# An antibody Fv against 6-carboxy-5,6,7,8-tetrahydropterin synthase, one substitution at a time

A phenylalanine on a surface loop was the landmark of this site on 6-carboxy-5,6,7,8-tetrahydropterin synthase from Hyphomicrobiales. In the starting antibody Fv, the light chain gathered aliphatic side chains around that ring and met the nearby acidic residues with an arginine, while the heavy chain lay across the adjoining helices and a glycine-rich stretch of loop.

Target sequence, possibly one domain of the protein: MTLEFEVYREFCFEAAHALCDPEHPTGGIYRNLHGHSFRVRVTLRGPRVEGEDWVMDLGKLGRRLALLRETLDHSFLNELDGLGKPTLENLCVFIWRDLEADLPAIFEVGVFRDTCNEGCVLRKR

Starting Fv: VH: QVQLVQSGAEVKKPGSSVKVSCKASGYTSGNHGTSWVRQAPGQGLEYLGYITEWNGDTNYNEKFKGRVTITADKSTSTAYMELSSLRSEDTAVYYCARPVRADPKYRGQMVWGQGTMVTVSS VL: DVVMTQSPLSLPVTLGQPASISCRSSQSLLVLNLKNLLNWFQQRPGQSPRRLIYKASKRASGVPDRFSGSGSGTDFTLKISRVEAEDVGVYYCMQDLQQPRTFGQGTKLEIK

A model of the two together, with the target as the first chain:
Amino acid sequence: MTLEFEVYREFCFEAAHALCDPEHPTGGIYRNLHGHSFRVRVTLRGPRVEGEDWVMDLGKLGRRLALLRETLDHSFLNELDGLGKPTLENLCVFIWRDLEADLPAIFEVGVFRDTCNEGCVLRKR
Amino acid sequence: QVQLVQSGAEVKKPGSSVKVSCKASGYTSGNHGTSWVRQAPGQGLEYLGYITEWNGDTNYNEKFKGRVTITADKSTSTAYMELSSLRSEDTAVYYCARPVRADPKYRGQMVWGQGTMVTVSS
Amino acid sequence: DVVMTQSPLSLPVTLGQPASISCRSSQSLLVLNLKNLLNWFQQRPGQSPRRLIYKASKRASGVPDRFSGSGSGTDFTLKISRVEAEDVGVYYCMQDLQQPRTFGQGTKLEIK
Repeated sequence: MTLEFEVYREFCFEAAHALCDPEHPTGGIYRNLHGHSFRVRVTLRGPRVEGEDWVMDLGKLGRRLALLRETLDHSFLNELDGLGKPTLENLCVFIWRDLEADLPAIFEVGVFRDTCNEGCVLRKR
Repeated sequence: QVQLVQSGAEVKKPGSSVKVSCKASGYTSGNHGTSWVRQAPGQGLEYLGYITEWNGDTNYNEKFKGRVTITADKSTSTAYMELSSLRSEDTAVYYCARPVRADPKYRGQMVWGQGTMVTVSS
Repeated sequence: DVVMTQSPLSLPVTLGQPASISCRSSQSLLVLNLKNLLNWFQQRPGQSPRRLIYKASKRASGVPDRFSGSGSGTDFTLKISRVEAEDVGVYYCMQDLQQPRTFGQGTKLEIK
């Protein structure tokens, strides 16, 4: 039996977002601005690599995630290029698409607002 | 190296429309939003709008509402901007622009197309 | 729309001397005390623009350290510590807090 492992790293970031007022169709007025703390988990899946005792070097994973955190942290999500509407689902897709070329073993992305007890998980089937 | 290559210059009559293409090539990991900006001769930069290419979400400058349509074709990595009901004051160079992936080598950079001159004259 | 106002609009400078460009926004660009959503672009003659500064003070990769950005809220400054011949062009600030994204009028930098 070949053992498969799920290995992960998490990071946190702070960001703000808002919804446009639907009664101002010009789209230029932001209301209900608020900030959130987000927790991101990126999970890789696979067997241990032959000759190594790991699925992937978690230090390398951590360094890659630090680059992504730099993009997300202290940003206004409504104006983050490539995100679209700042929903948890769109954050998951944004993160996945940012990482997939560099992390082909990517299996799951979770984005959580722990202070609100909510989250979204995007998983490969 | 990431590049944006735009379609060639166009001469149009008032009342017609123009569709400018912007094709991305090179390494393009991550989500991409394509912005469109124009510059009339001797003038400053003016923002037209933006598309999130993977889901098609758009945002337009209200000044151009009803005249500008921004689309994308994910399979060809190409974004399009169409401006209708052209007027002489729409004569400008039209640019597309995208952020570069999160990478220390390219941090904070944006890639711009070479520009497409659109001339509207009778 | 957020109005971005640049000064000066024309900036002749002697090679090797410092240059300073001001940008003022009609609304604060500071989001929940996190960061200012202001960019600086350079457009050399006959070329497409390029980003120099983002988030008011961060240099984009490959931008010489003689360029620096500062300011917060409504008042921002781009500084060039020692102007070189390659710095000739038009400089624009842009806010990306509120749609539509809007640019300043531009500042044309020329060598005396």

All structures were models, and every effect on binding described here came from computation rather than from an experiment. Numbering is sequential along each chain and follows no antibody scheme. Residues marked heavy or light belong to the binder.

## CDR-L3 and the acidic loop

The first design, light Q99S, left predicted binding about the same. The glutamine had rested against target E79 and hydrogen-bonded to it, whereas the shorter serine hardly reached it. Elsewhere, heavy Y50 gained a hydrogen bond to the backbone of target N78, and heavy R101 moved from target R64 and D102 toward T71 and D81. Either the glutamine contributed little or these shifts made up for it. The starting Fv remained the current lead.

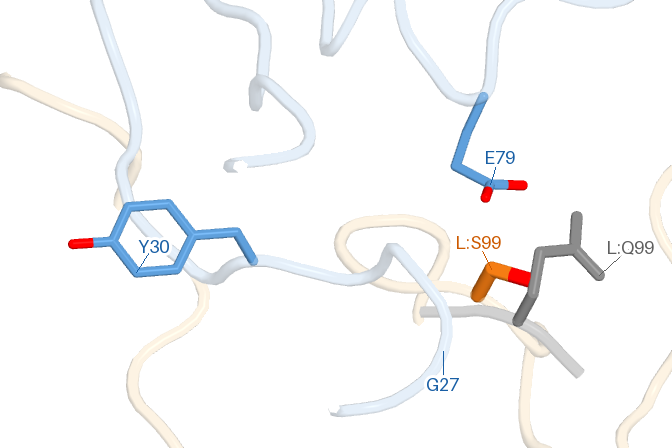
Light Q99S beside target G27, Y30 and E79, with the old side chain in gray, the new one in orange and target residues in blue. In every panel, a dashed line is a polar contact in that particular model; a bond that most other predictions lack is treated as absent in the text.

With light Q99E, the modelled interface deteriorated, and the substitution was dropped. The complex could not be placed reliably, so there were no new contacts to read. A plausible cause was charge: a neutral amide next to target E79 had become a carboxylate facing another carboxylate, a problem serine did not pose.

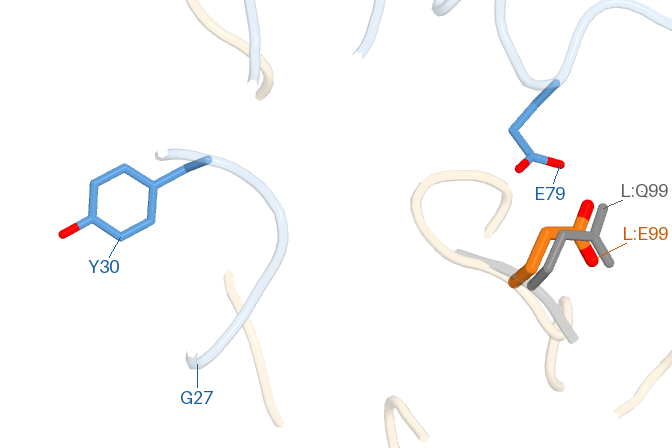
Light Q99E with target G27, Y30 and E79.

## The heavy chain along the helices

Heavy R101Y made predicted binding far stronger. In the starting model, this CDR-H3 arginine formed a salt bridge with target D102 but also sat near the like charge of target R64. Tyrosine instead nestled among target T71, L80, D81 and F94 and hydrogen-bonded to the D81 backbone. That partly hydrophobic patch seemed well suited to a broad ring that could also make a polar contact. This design became the current lead.

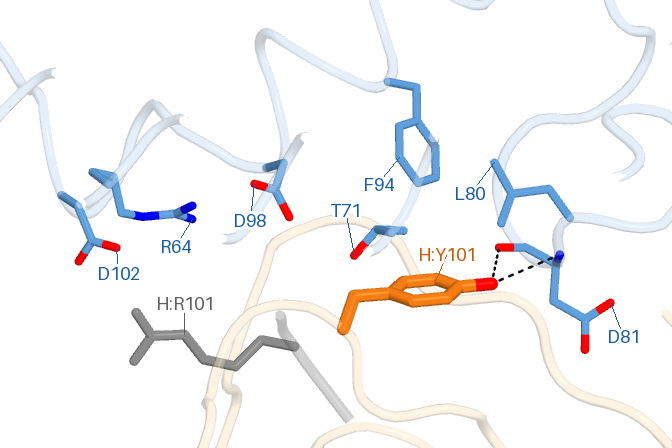
Heavy R101Y among target R64, T71, L80, D81, F94, D98 and D102.

Heavy S29F, in CDR-H1, made no appreciable difference to the modelled interface and was not kept. The serine had only grazed target R97 and D98, and the phenylalanine found no lasting partner. The rest of the loop traded contacts: heavy H32 settled against target F94 and D98, while heavy N31 left F94 and took over from heavy G30 in bonding to the backbone of target R97. The gains and losses apparently cancelled.

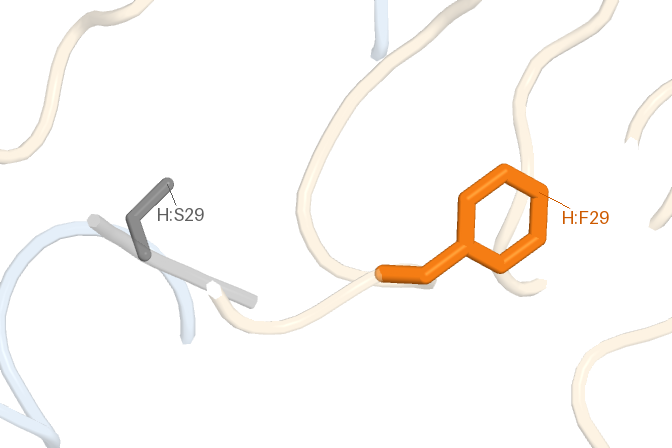
Heavy S29F, with the old binder laid onto the new pose and no target residue near enough to draw.

Next door, heavy G30Y was predicted to impair binding. The glycine had used its main chain to hydrogen-bond with target R97. Tyrosine lay against target D98 but gave up that bonding, which suggested that a close backbone approach was worth more here than added side-chain surface. The current lead kept its glycine.

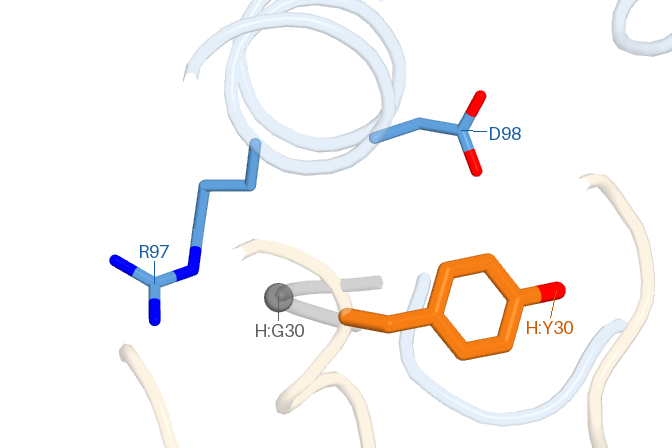
Heavy G30Y next to target R97 and D98.

## The third loop of each chain

Predicted binding held steady with light L97W. The leucine had contacted target F76, and tryptophan kept that contact while extending to target Y30 and L33. The contacts did not explain why the wider footprint brought no benefit, and leucine stayed.

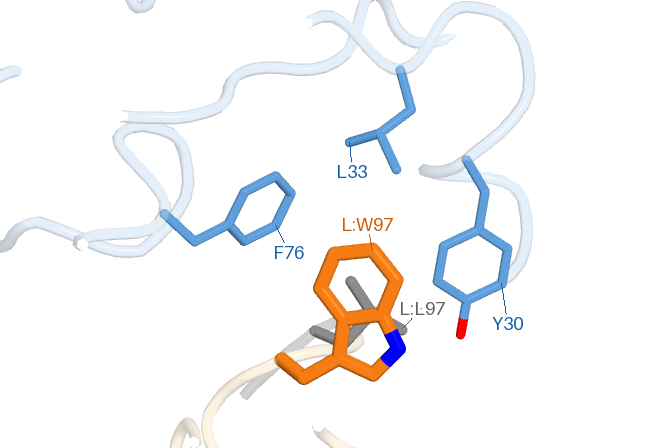
Light L97W with target Y30, L33 and F76.

Heavy A102G improved the modelled interface. The alanine had merely brushed target R64, L67 and D98, and glycine was similarly aloof, adding only a faint touch on target D102. Some contacts elsewhere even disappeared, including the hydrogen bond from heavy T52 to the backbone of target G84, so the contacts offered no clear explanation. Glycine tolerates backbone angles that other residues disfavor, and it may have let CDR-H3 sit more comfortably around heavy Y101. The current lead now carried heavy R101Y + A102G.

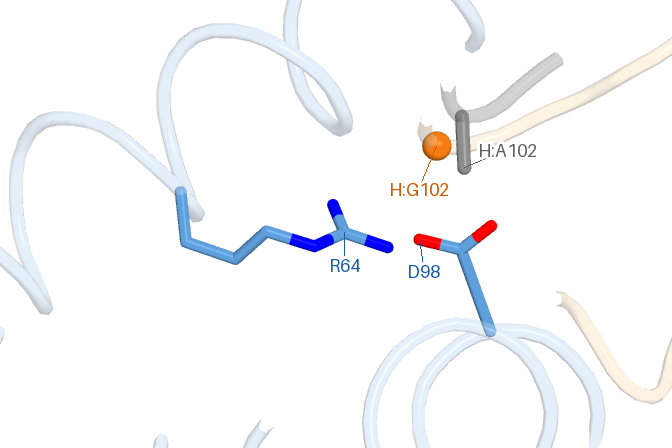
Heavy A102G near target R64 and D98.

## The heavy chain at the glycine-rich loop and nearby helices

In CDR-H2, heavy T52Y made predicted binding much weaker and was discarded. The threonine had lain against target G82 and G84, where the surface is essentially bare backbone. With tyrosine, no dependable binding arrangement emerged. Glycines let a partner come very close, so there was probably no room for a large ring.

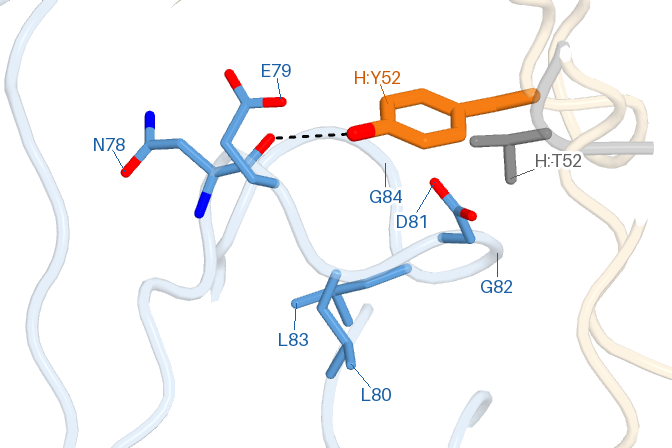
Heavy T52Y beside the target loop from N78 to G84.

The modelled interface deteriorated sharply with heavy G33T. This CDR-H1 glycine had been in only light contact with target D81 and G82, and the threonine variant gave no trustworthy model of the complex. A branched side chain may have crowded the target loop or distorted CDR-H1 itself. Sparse contacts evidently did not mean that a position was free to change, and glycine was retained.

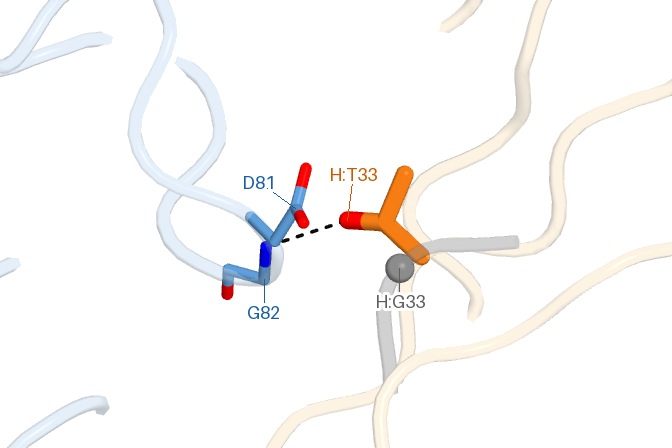
Heavy G33T with target D81 and G82.

Heavy G102E was predicted to impair binding severely, leaving the current lead as it was. Glycine had skimmed target R64, L67, D98 and D102, but with glutamate the placement of the Fv became uncertain. Although target R64 offered a possible salt bridge, the two aspartates could have repelled the new charge. Bulk or backbone strain would also fit the order seen at this position, with glycine ahead of alanine and glutamate far behind glycine.

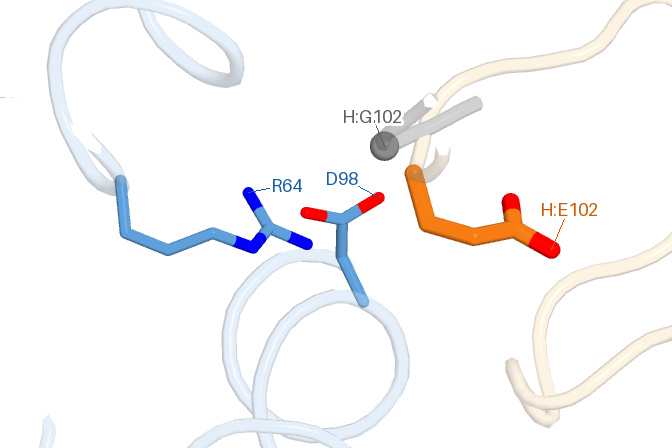
Heavy G102E near target R64 and D98.

## CDR-L1 and the loop around target H74

Light K35V was predicted to improve binding. In the current lead, the lysine made only glancing contact with target H74. Valine sat against both H74 and S75, and light K55 in CDR-L2 gained a hydrogen bond to the H74 backbone. A compact, uncharged side chain probably fitted this loop more closely than a long, flexible one that prefers to stay hydrated. The substitution joined heavy R101Y + A102G in the current lead.

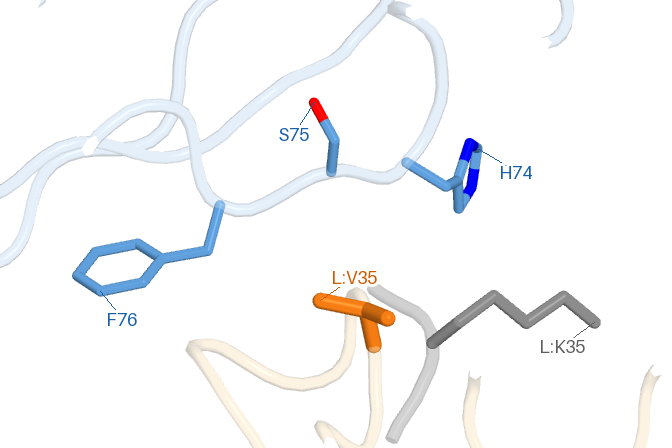
Light K35V alongside target H74, S75 and F76.

## CDR-H3 and CDR-L3 across the site

With heavy Y101V, predicted binding was far weaker, so tyrosine stayed. Valine scarcely reached target T71, F94 and D98, and it lost both the packing against target L80 and D81 and the hydrogen bond to the D81 backbone. Hydrophobic character alone appeared insufficient when the side chain was too short to span the patch.

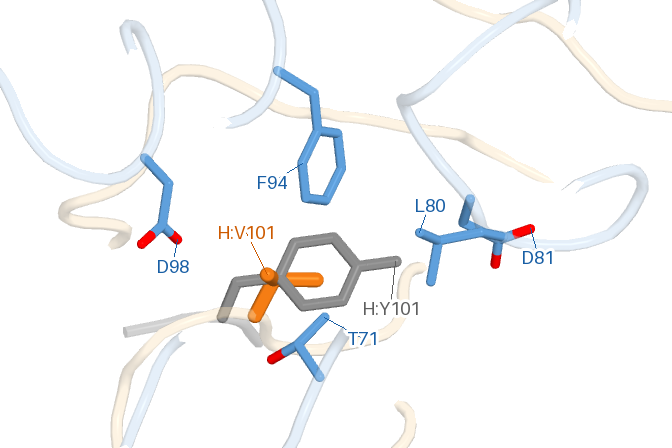
Heavy Y101V among target T71, L80, D81, F94 and D98.

Heavy R107H left the modelled interface about as good as before and was not carried forward. The arginine had leaned on target E70 and formed a salt bridge with it. Histidine kept the packing, replaced the salt bridge with a hydrogen bond and also contacted target L67. A full positive charge therefore seemed dispensable when other contacts took its place.

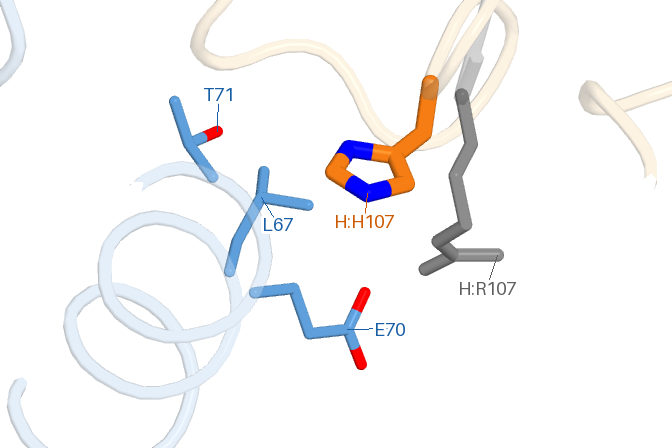
Heavy R107H with target L67, E70 and T71.

Light L97W, now made on a current lead that included heavy A102G + light K35V, again had essentially no effect on predicted binding. As before, tryptophan added target Y30 and L33 to the contact that leucine made with F76. The same result in two backgrounds suggested that this position had room for a large ring but no need of one. Leucine was kept.

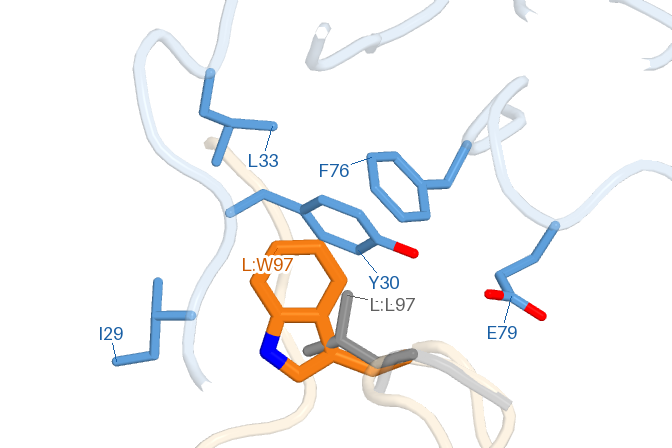
Light L97W beside target I29, Y30, L33, F76 and E79.

Heavy Y101R, which restored the starting residue, weakened predicted binding and was not adopted. This time arginine occupied much the same place as tyrosine, contacting target T71 and F94 and hydrogen-bonding to the D81 backbone, but it lacked the ring's packing against L80 and D81. The loss was smaller than with valine. Together, the variants suggested that reach and a hydrogen bond supplied part of the benefit, with the broad, neutral ring adding more.

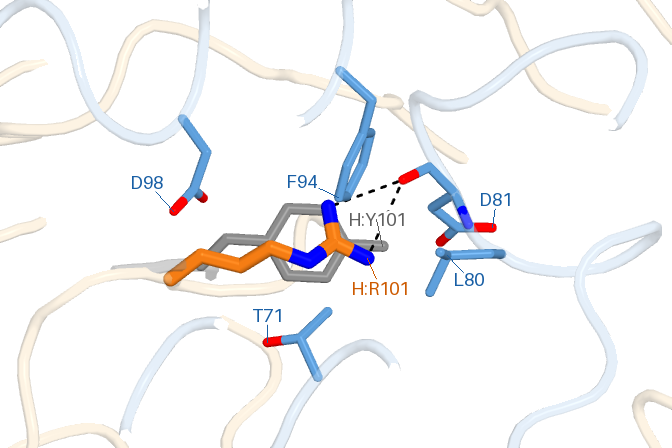
Heavy Y101R among target T71, L80, D81, F94 and D98.

## The interface as a whole

The best design overall was heavy R101Y + heavy A102G + light K35V. Its predicted binding was far stronger than that of the starting Fv, and its interface was modelled with confidence.

Final Fv: VH: QVQLVQSGAEVKKPGSSVKVSCKASGYTSGNHGTSWVRQAPGQGLEYLGYITEWNGDTNYNEKFKGRVTITADKSTSTAYMELSSLRSEDTAVYYCARPVYGDPKYRGQMVWGQGTMVTVSS VL: DVVMTQSPLSLPVTLGQPASISCRSSQSLLVLNLVNLLNWFQQRPGQSPRRLIYKASKRASGVPDRFSGSGSGTDFTLKISRVEAEDVGVYYCMQDLQQPRTFGQGTKLEIK

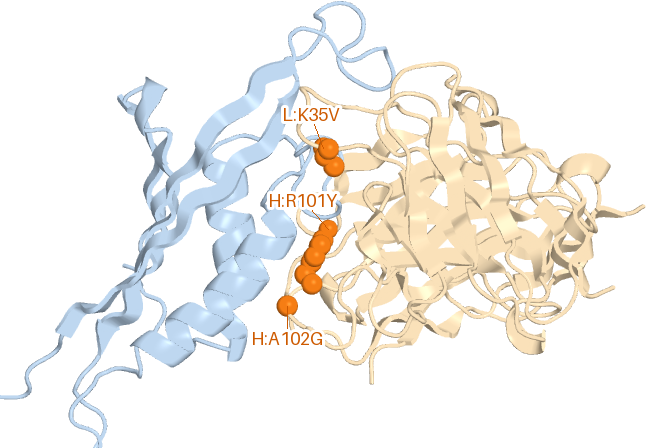
The whole final complex, with the target in pale blue, the binder in pale orange and the side chains that differ from the start as orange spheres.

Above all, the predictions favored tyrosine at heavy 101, where it could cover target T71, L80 and F94 while bonding to the backbone of D81. They also favored glycine beside it at heavy 102 and a compact hydrophobic residue at light 35, against target H74 and S75. At heavy 107, either arginine or histidine served as a polar partner for target E70.

Other contacts persisted from the first model to the final one. Light L37 and L97 flanked target F76, light R101 formed salt bridges with target E79 and D81, and heavy W54 bonded to the backbone of target G82 while resting on N90 and R97. Of these, only light L97 was varied, so the importance of the rest was inferred from structure alone.

The predictions disfavored larger side chains in place of heavy G30, G33, T52 and G102, glutamate at light 99 or heavy 102 near the target's carboxylates, and a short or positively charged residue at heavy 101. Extra aromatic surface at heavy 29 or light 97 earned nothing. In these models, the target preferred a ring at the patch between its helices and its acidic loop, with small residues where the heavy-chain loops ran close to its backbone.